Residue replacements in a nanobody against the protease Prp

The target is the ribosomal processing cysteine protease Prp from an Acholeplasmataceae bacterium.

Target sequence: MIRVTVKTYNQFIEEITVSGHANYAEAGYDIVCSAVSTAMYLSLGLIEKVCSKYDFQSNEDEAVMQLKIFETNDLTEMVLDNLVNSLEGISADYADYLQVKIVNRR

Starting nanobody, numbered sequentially: QVQLVESGGGLVQPGGSLRLSCAASGFTLSFFNMGWFRQDPGKEREFVAALQVIGDSTAYADSVKGRFTISRDNAKNTLYLQMNNPKPEDTAVYYCARILYANGNGPNYYVKYWGQGTQVTVSS

Structure prediction before any mutation:
């Protein structure tokens, strides 16, 4: 199962962590893993253009991707909201393979 | 700072019409999913309508489908709820909201910001 944790602070998304494997199919044929990875990297490409301060880390061996946002704006929030909505859409169709959880630090 | 200010509430007769407005400030309304909710005293707020950024797609509670229409005017940064053929059951405080729409188990919504509300009373 892929687990997505969305951490918020004062209603702003400050971190998205994606961990684990869907185990829907073998590597190279797993459409759930591919959909999640594509959503993350597409969103990262936009974040690189609109966000002034962020960090992205990935580790394929540990199956972890982590996006941290240190400064936000309207475009950054639009991209992150769209990412979370898309991941929730995948989770609705593949509930046994993907879970999204929103956690507010305050 | 994000603010949502509803207006246009009041008394309406069954079979009439009323349009609610929600003026947004502190953000660009068209960048975010928006919704309308309503609340009777002593009850939980219930979903009425949503407008998604992607494709301008809309969703409605079954109780209002075909009667209410959600829309926006991007130039005015304003969200609308057109209430046609209202019924006494539609009497409530109506809230504008900026939402993060969750598709997983029906109309589950994470509300980031609430408006202050506007009263709609449908005479019986």
């Amino acid at each position: 199962m892929i687990r997505v944790t969305v951490k918020t602070y004062n209603q702003f998304i400050e971190e998205i962590t994606v961990s684990g494997h869907a185990n829907y199919a073998e590597a190279g044929y797993d459409i759930v893993c591919s959909a999640v990875s594509t959503a993350m990297y597409l969103s990262l490409g936009l974040i690189e253009k609109v966000c002034s301060k962020y960090d992205f880390q990935s580790n394929e061996d540990e199956a972890v991707m982590q996006l941290k946002i240190f400064e936000t704006n309207d475009l950054t929030e639009m991209v992150l909201d769209n990412l979370v909505n898309s991941l929730e859409g995948i989770s609705a169709d593949y509930a046994d393979y993907l879970q999204v959880k929103i956690v507010n630090r305050r | 700072q994000v603010q949502l200010v509803e207006s246009g509430g009041g008394l309406v007769q069954p079979g009439g019409s009323l349009r609610l407005s929600c003026a947004a400030s502190g953000f660009t309304l068209s960048f975010f999913n928006m919704g309308w909710f309503r609340q009777d005293p002593g009850k939980e707020r219930e979903f009425v309508a949503a407008l998604q950024v992607i494709g301008d797609s809309t969703a409605y509670a079954d109780s209002v489908k075909g009667r209410f229409t959600i829309s926006r005017d991007n130039a005015k940064n304003t969200l609308y709820l057109q209430m046609n053929n209202p019924k006494p059951e539609d009497t409530a405080v109506y809230y504008c909201a900026r939402i993060l729409y969750a598709n997983g188990n029906g109309p589950n919504y994470y509300v980031k910001y609430w408006g202050q509300g506007t009263q709609v009373t449908v005479s019986s």

All structures and binding effects are model predictions, and experiments could show otherwise.

(1) R98F replaces a CDR3 arginine that forms a salt bridge with target E77. Predicted target engagement is reduced relative to the starting design, which remains the current lead. The variant has no reliable binding pose, probably because phenylalanine cannot pair with the target's carboxylate.

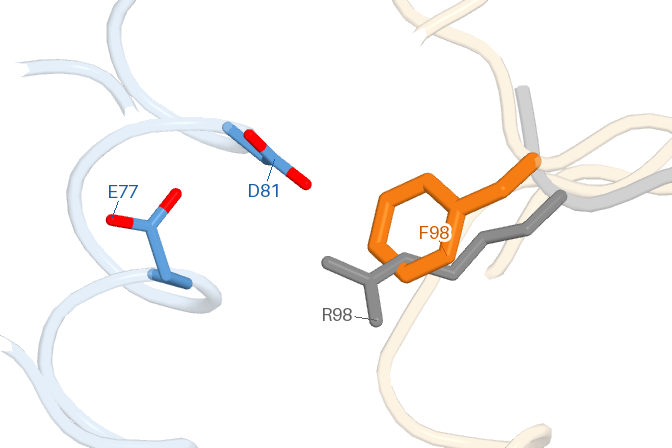
R98F beside target E77 and D81, with the old side chain gray, the new one orange and target residues blue. These views use one predicted model apiece and draw its polar contacts as dashes; the description keeps to bonds found in a majority of the models.

(2) N33L alters a CDR1 residue that grazes target N85, and L100T a CDR3 residue that rests against target D81 and V84. Together they worsen predicted binding. No dependable pose emerges. Threonine may offer too little nonpolar surface, but the two effects cannot be separated.

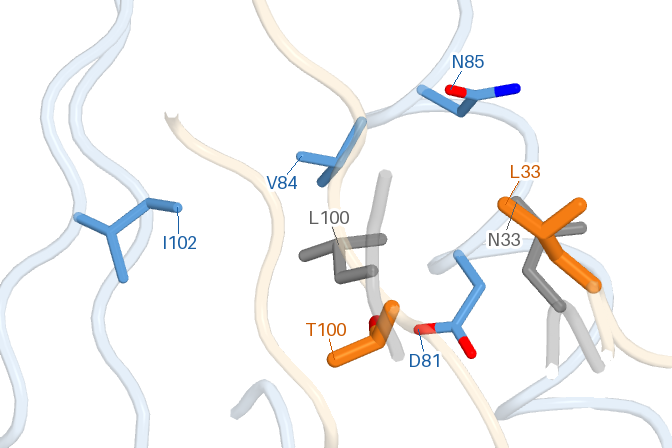
L100T and N33L with target D81, V84, N85 and I102.

(3) F31Y adds a hydroxyl to a CDR1 ring lying against target D74, L75 and M78. Predicted affinity holds about steady, and the current lead is kept. Y31 retains target L75 and M78, while binder F32, Y101 and K112 gain contacts with target D74, E88 and E77, respectively. The nonpolar patch appears to accept either ring.

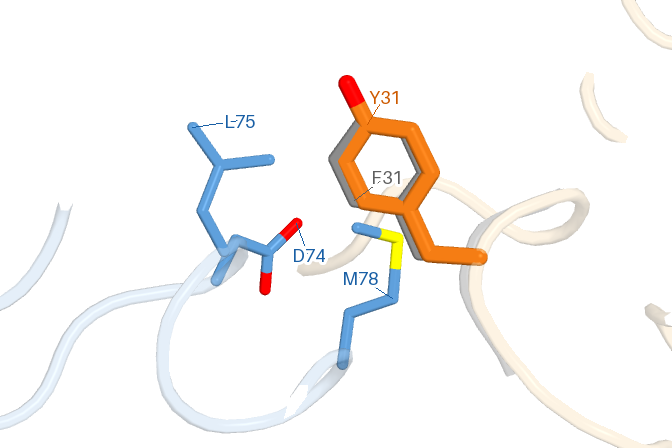
F31Y with target D74, L75 and M78.

(4) Y101R replaces a CDR3 tyrosine whose backbone hydrogen-bonds to target N85. Should the binder carry it, affinity is expected to fall. The variant cannot be placed with confidence. Arginine could make the same backbone bond, so that contact does not explain the loss.

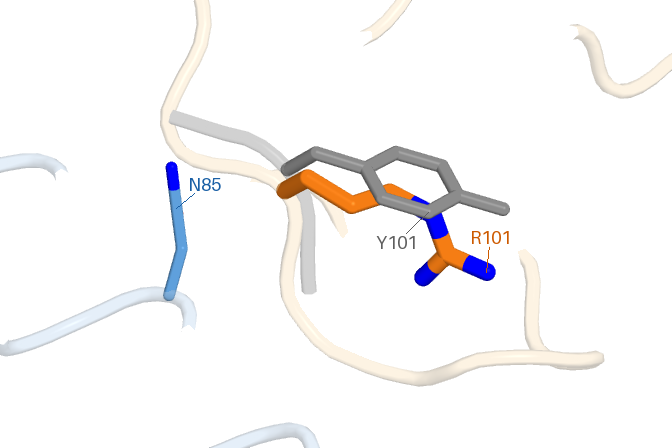
Y101R with target N85.

(5) L100K puts a charge where leucine lies against target D81 and V84. If it is introduced, predicted binding is impaired. The pose is uncertain, but the site seems to favor a nonpolar side chain despite the nearby aspartate.

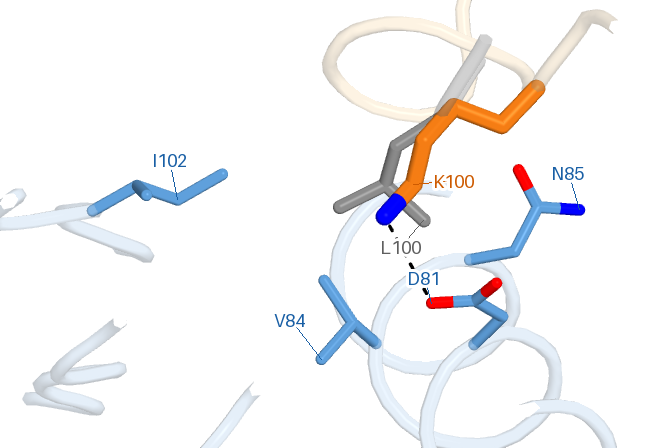
L100K with target D81, V84, N85 and I102.

(6) K112H replaces the CDR3 lysine that forms a salt bridge with target D81. Its computed effect is reduced target engagement. No clear pose is found. Histidine, shorter and mostly neutral, probably gives up the ion pair without a compensating contact.

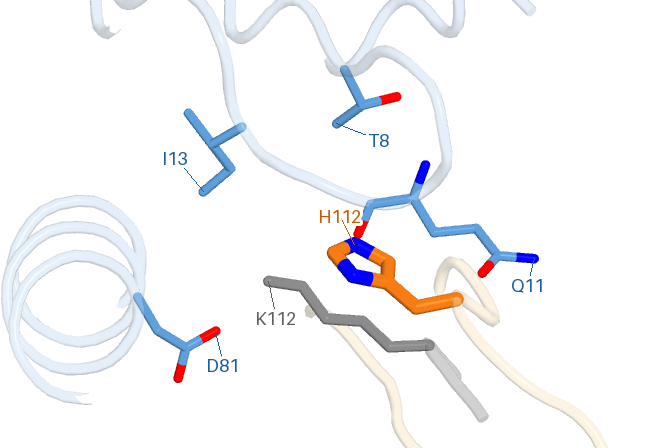
K112H with target T8, Q11, I13 and D81.

(7) I54L changes a CDR2 residue in marginal contact with target N82, and L100I reshapes the side chain against target D81 and V84. Modelled binding worsens. The new contacts are unresolved. Both replacements preserve hydrophobicity, so side-chain shape may matter at one or both sites.

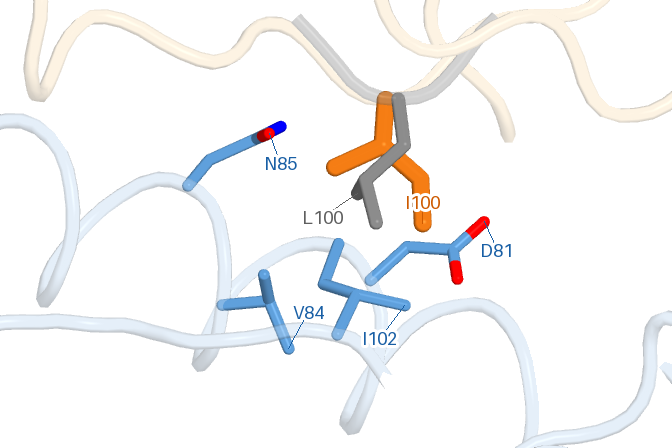
L100I with target D81, V84, N85 and I102.

(8) G104D modifies a CDR3 glycine that skims target E88 and A92, and predicted affinity falls. No convincing pose results. Aspartate may repel target E88 or restrict a loop conformation that glycine allows.

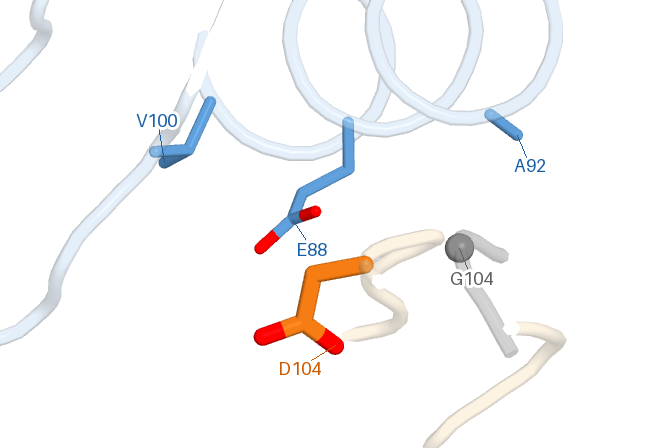
G104D overlaid on the earlier design's pose, with target E88, A92 and V100.

(9) Y101E and A102S alter neighbors that provide, respectively, a backbone hydrogen bond to target N85 and packing against target E88. With both in place, affinity is expected to drop. The binding geometry is uncertain. Added negative charge may suit this acidic helix poorly, although the serine could also contribute.

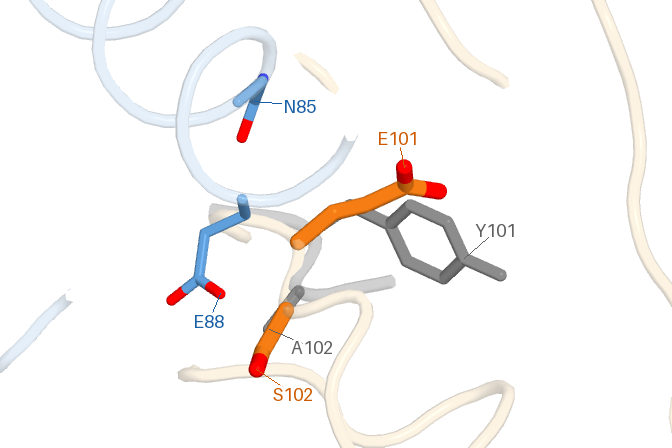
A102S and Y101E overlaid on the earlier design's pose, with target N85 and E88.

(10) I54T changes the residue that brushes target N82, and Y101P the one whose backbone bonds to target N85. If both are introduced, the prediction is impaired binding. No trustworthy pose is obtained. Proline lacks an amide hydrogen and may distort CDR3, but its effect is not isolated.

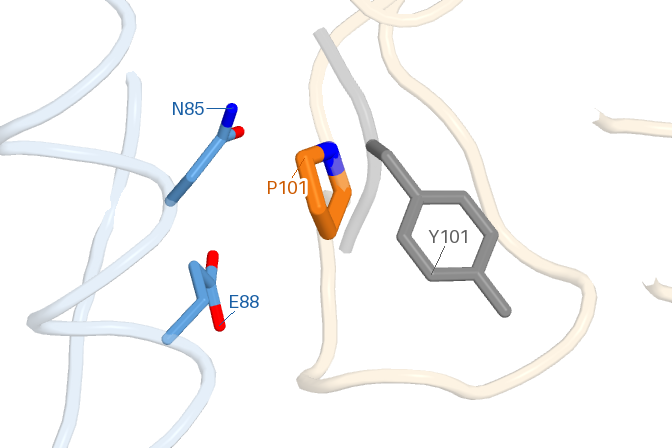
Y101P with target N85 and E88.

(11) F27H replaces a CDR1 ring at the edge of target D74, and Y113W enlarges a CDR3 ring resting on target Q11. Predicted engagement improves, and this variant becomes the current lead. W113 covers target Q11 and F12, binder N103 gains contact with target A92, and binder H27 stays peripheral. The broader indole is a plausible cause, though neither replacement is tested alone.

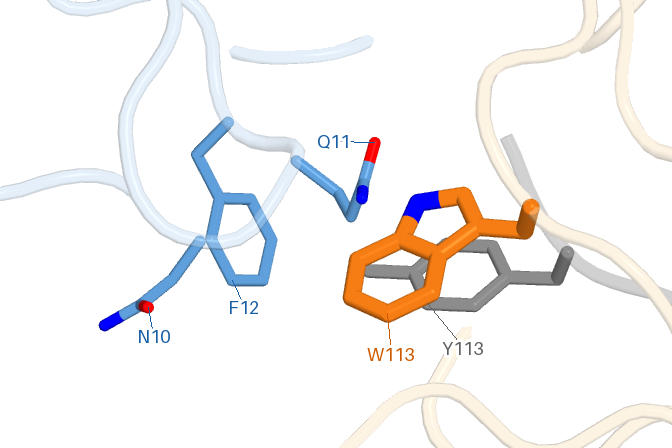
Y113W with target N10, Q11 and F12.

(12) Y110V replaces a CDR3 tyrosine that lies against target I102 and hydrogen-bonds to target N104. The predicted consequence is weaker binding. The variant lacks a well-defined pose. Valine has no hydroxyl and is probably too short to reproduce the ring's packing.

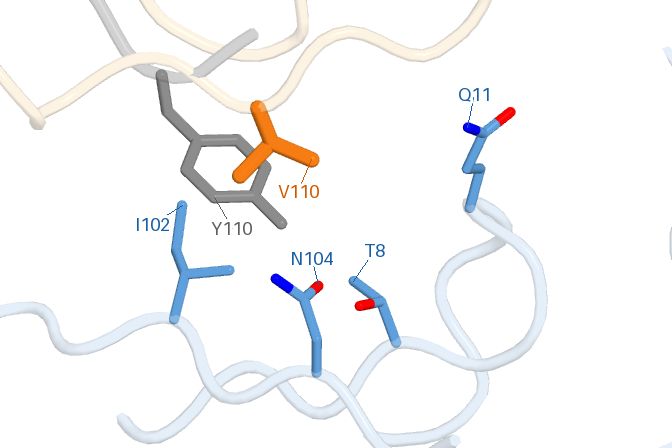
Y110V with target T8, Q11, I102 and N104.

(13) K112L removes a lysine that now forms salt bridges with target E77 and D81. Predicted affinity rises sharply, and the replacement is carried forward. L112 settles against target T8 and Q11. Binder L100 reaches target I13, binder R98 adds packing against target E77, and binder H27 takes over from T28 in hydrogen-bonding to target D74. Binder F32 loses target M78 and D81. Leucine's fit beside the target's strand and loop apparently outweighs the lost ion pairs, a benefit the more polar histidine may not supply.

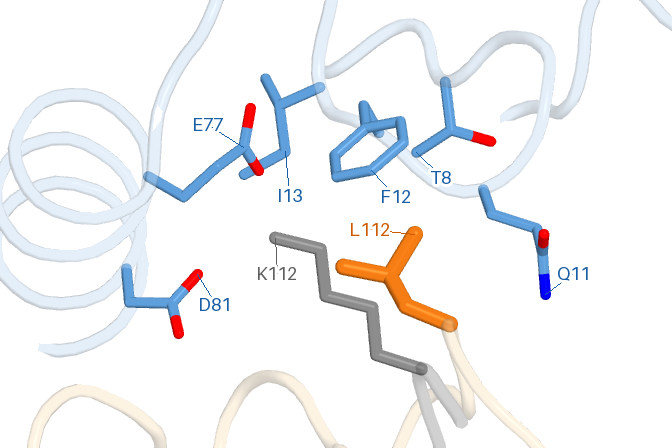
K112L with target T8, Q11, F12, I13, E77 and D81.

(14) N33Q lengthens a CDR1 amide that now only just reaches target D81. Should the binder carry it, affinity is predicted to rise, so it joins the current lead. Q33 hydrogen-bonds to target D81, probably thanks to its extra methylene. Binder A102 gains packing against target V100 and I102, and binder N103 a backbone hydrogen bond to target E88, while binder R98 loses its packing against target E77.

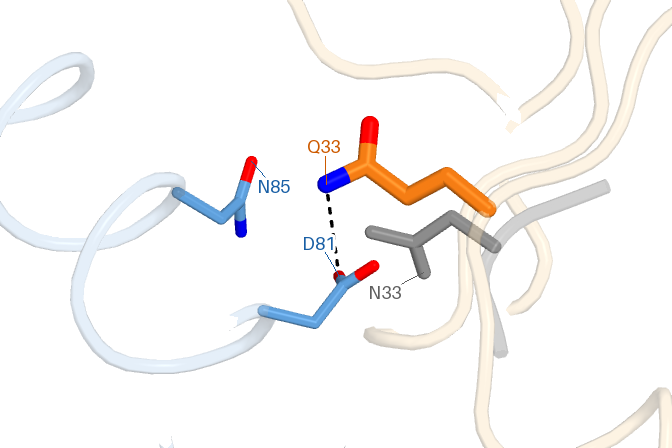
N33Q with target D81 and N85.

(15) F31W enlarges the ring on target D74, L75 and M78, while Y110G removes a side chain that hydrogen-bonds to target T8 and lies against target T8 and I102. If both are introduced, computed binding is impaired. W31 keeps the same partners, but G110 scarcely reaches target I102. Binder V2 loses target Q11 and F12, and binder H27 its packing against target D74, although binder F32 and Q33 add contacts with target D81, and binder Q52 with target N85. Loss of the tyrosine is the likelier cause, given Y110V, but the tryptophan may contribute.

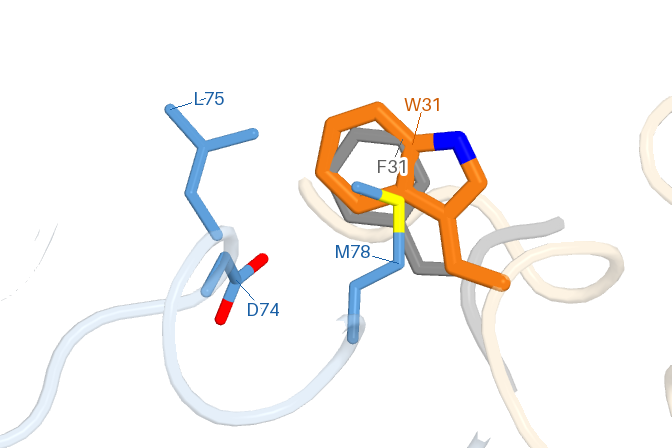
F31W with target D74, L75 and M78.

(16) N105L replaces a CDR3 asparagine that sits against target K101 and I102 and hydrogen-bonds to the latter's backbone. Predicted engagement is greatly reduced relative to the current lead. L105 makes no persistent contact, binder A102 loses target V100 and I102, and binder N103 loses its hydrogen bond to target S91. The amide probably fastens this stretch of CDR3 to the target strand, which leucine's side chain cannot do.

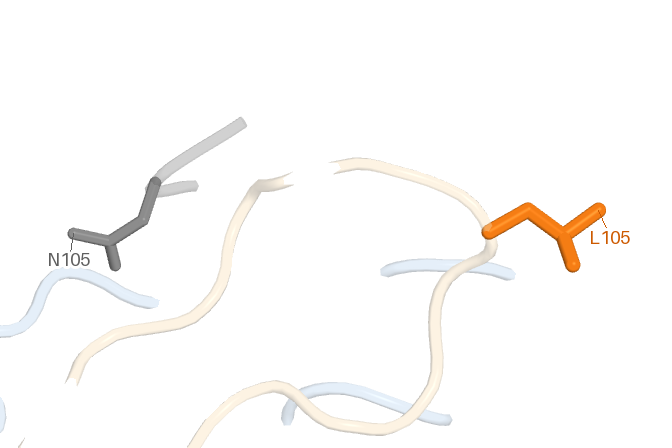
N105L with the old binder overlaid on the new pose and no target residue near enough to be drawn.

The best design is variant 14, which carries F27H, N33Q, K112L and Y113W. It is predicted to bind far better than the starting nanobody, and its interface is modelled with confidence.

Final sequence: QVQLVESGGGLVQPGGSLRLSCAASGHTLSFFQMGWFRQDPGKEREFVAALQVIGDSTAYADSVKGRFTISRDNAKNTLYLQMNNPKPEDTAVYYCARILYANGNGPNYYVLWWGQGTQVTVSS

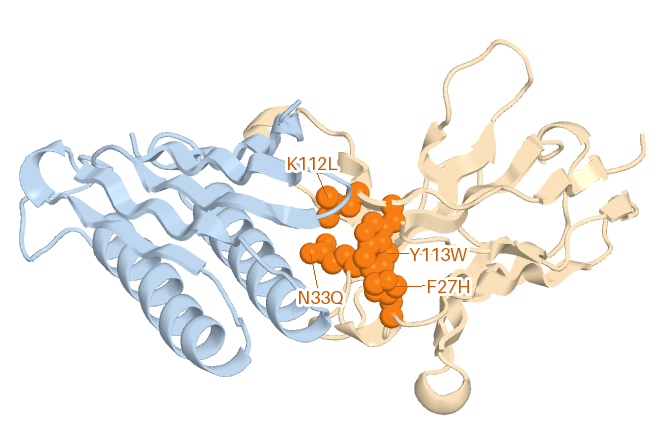
The final complex, with the target pale blue, the binder pale orange and side chains that differ from the start as orange spheres.

Against Prp, the predictions favor a binder whose CDR1 and CDR3 span the acidic helix and the adjacent strands. On the helix, they favor phenylalanine or tyrosine at binder position 31 against target L75 and M78, glutamine at 33 to reach target D81, and arginine at 98 to pair with target E77 and D81. Toward the strands, they favor leucine at binder positions 100 and 112, tyrosine at 110 against target T8 and I102, and asparagine at 105 to bond with the target backbone. Binder W113 covers target Q11 and F12, though its predicted benefit is seen only alongside F27H.

They disfavor exchanging binder R98 or N105 for a nonpolar residue, shrinking Y110, and placing charge at binder positions 100, 101 or 104. Positive charge is not automatically helpful near this acidic surface: the largest predicted gain comes from trading the salt bridges of binder K112 for leucine packing.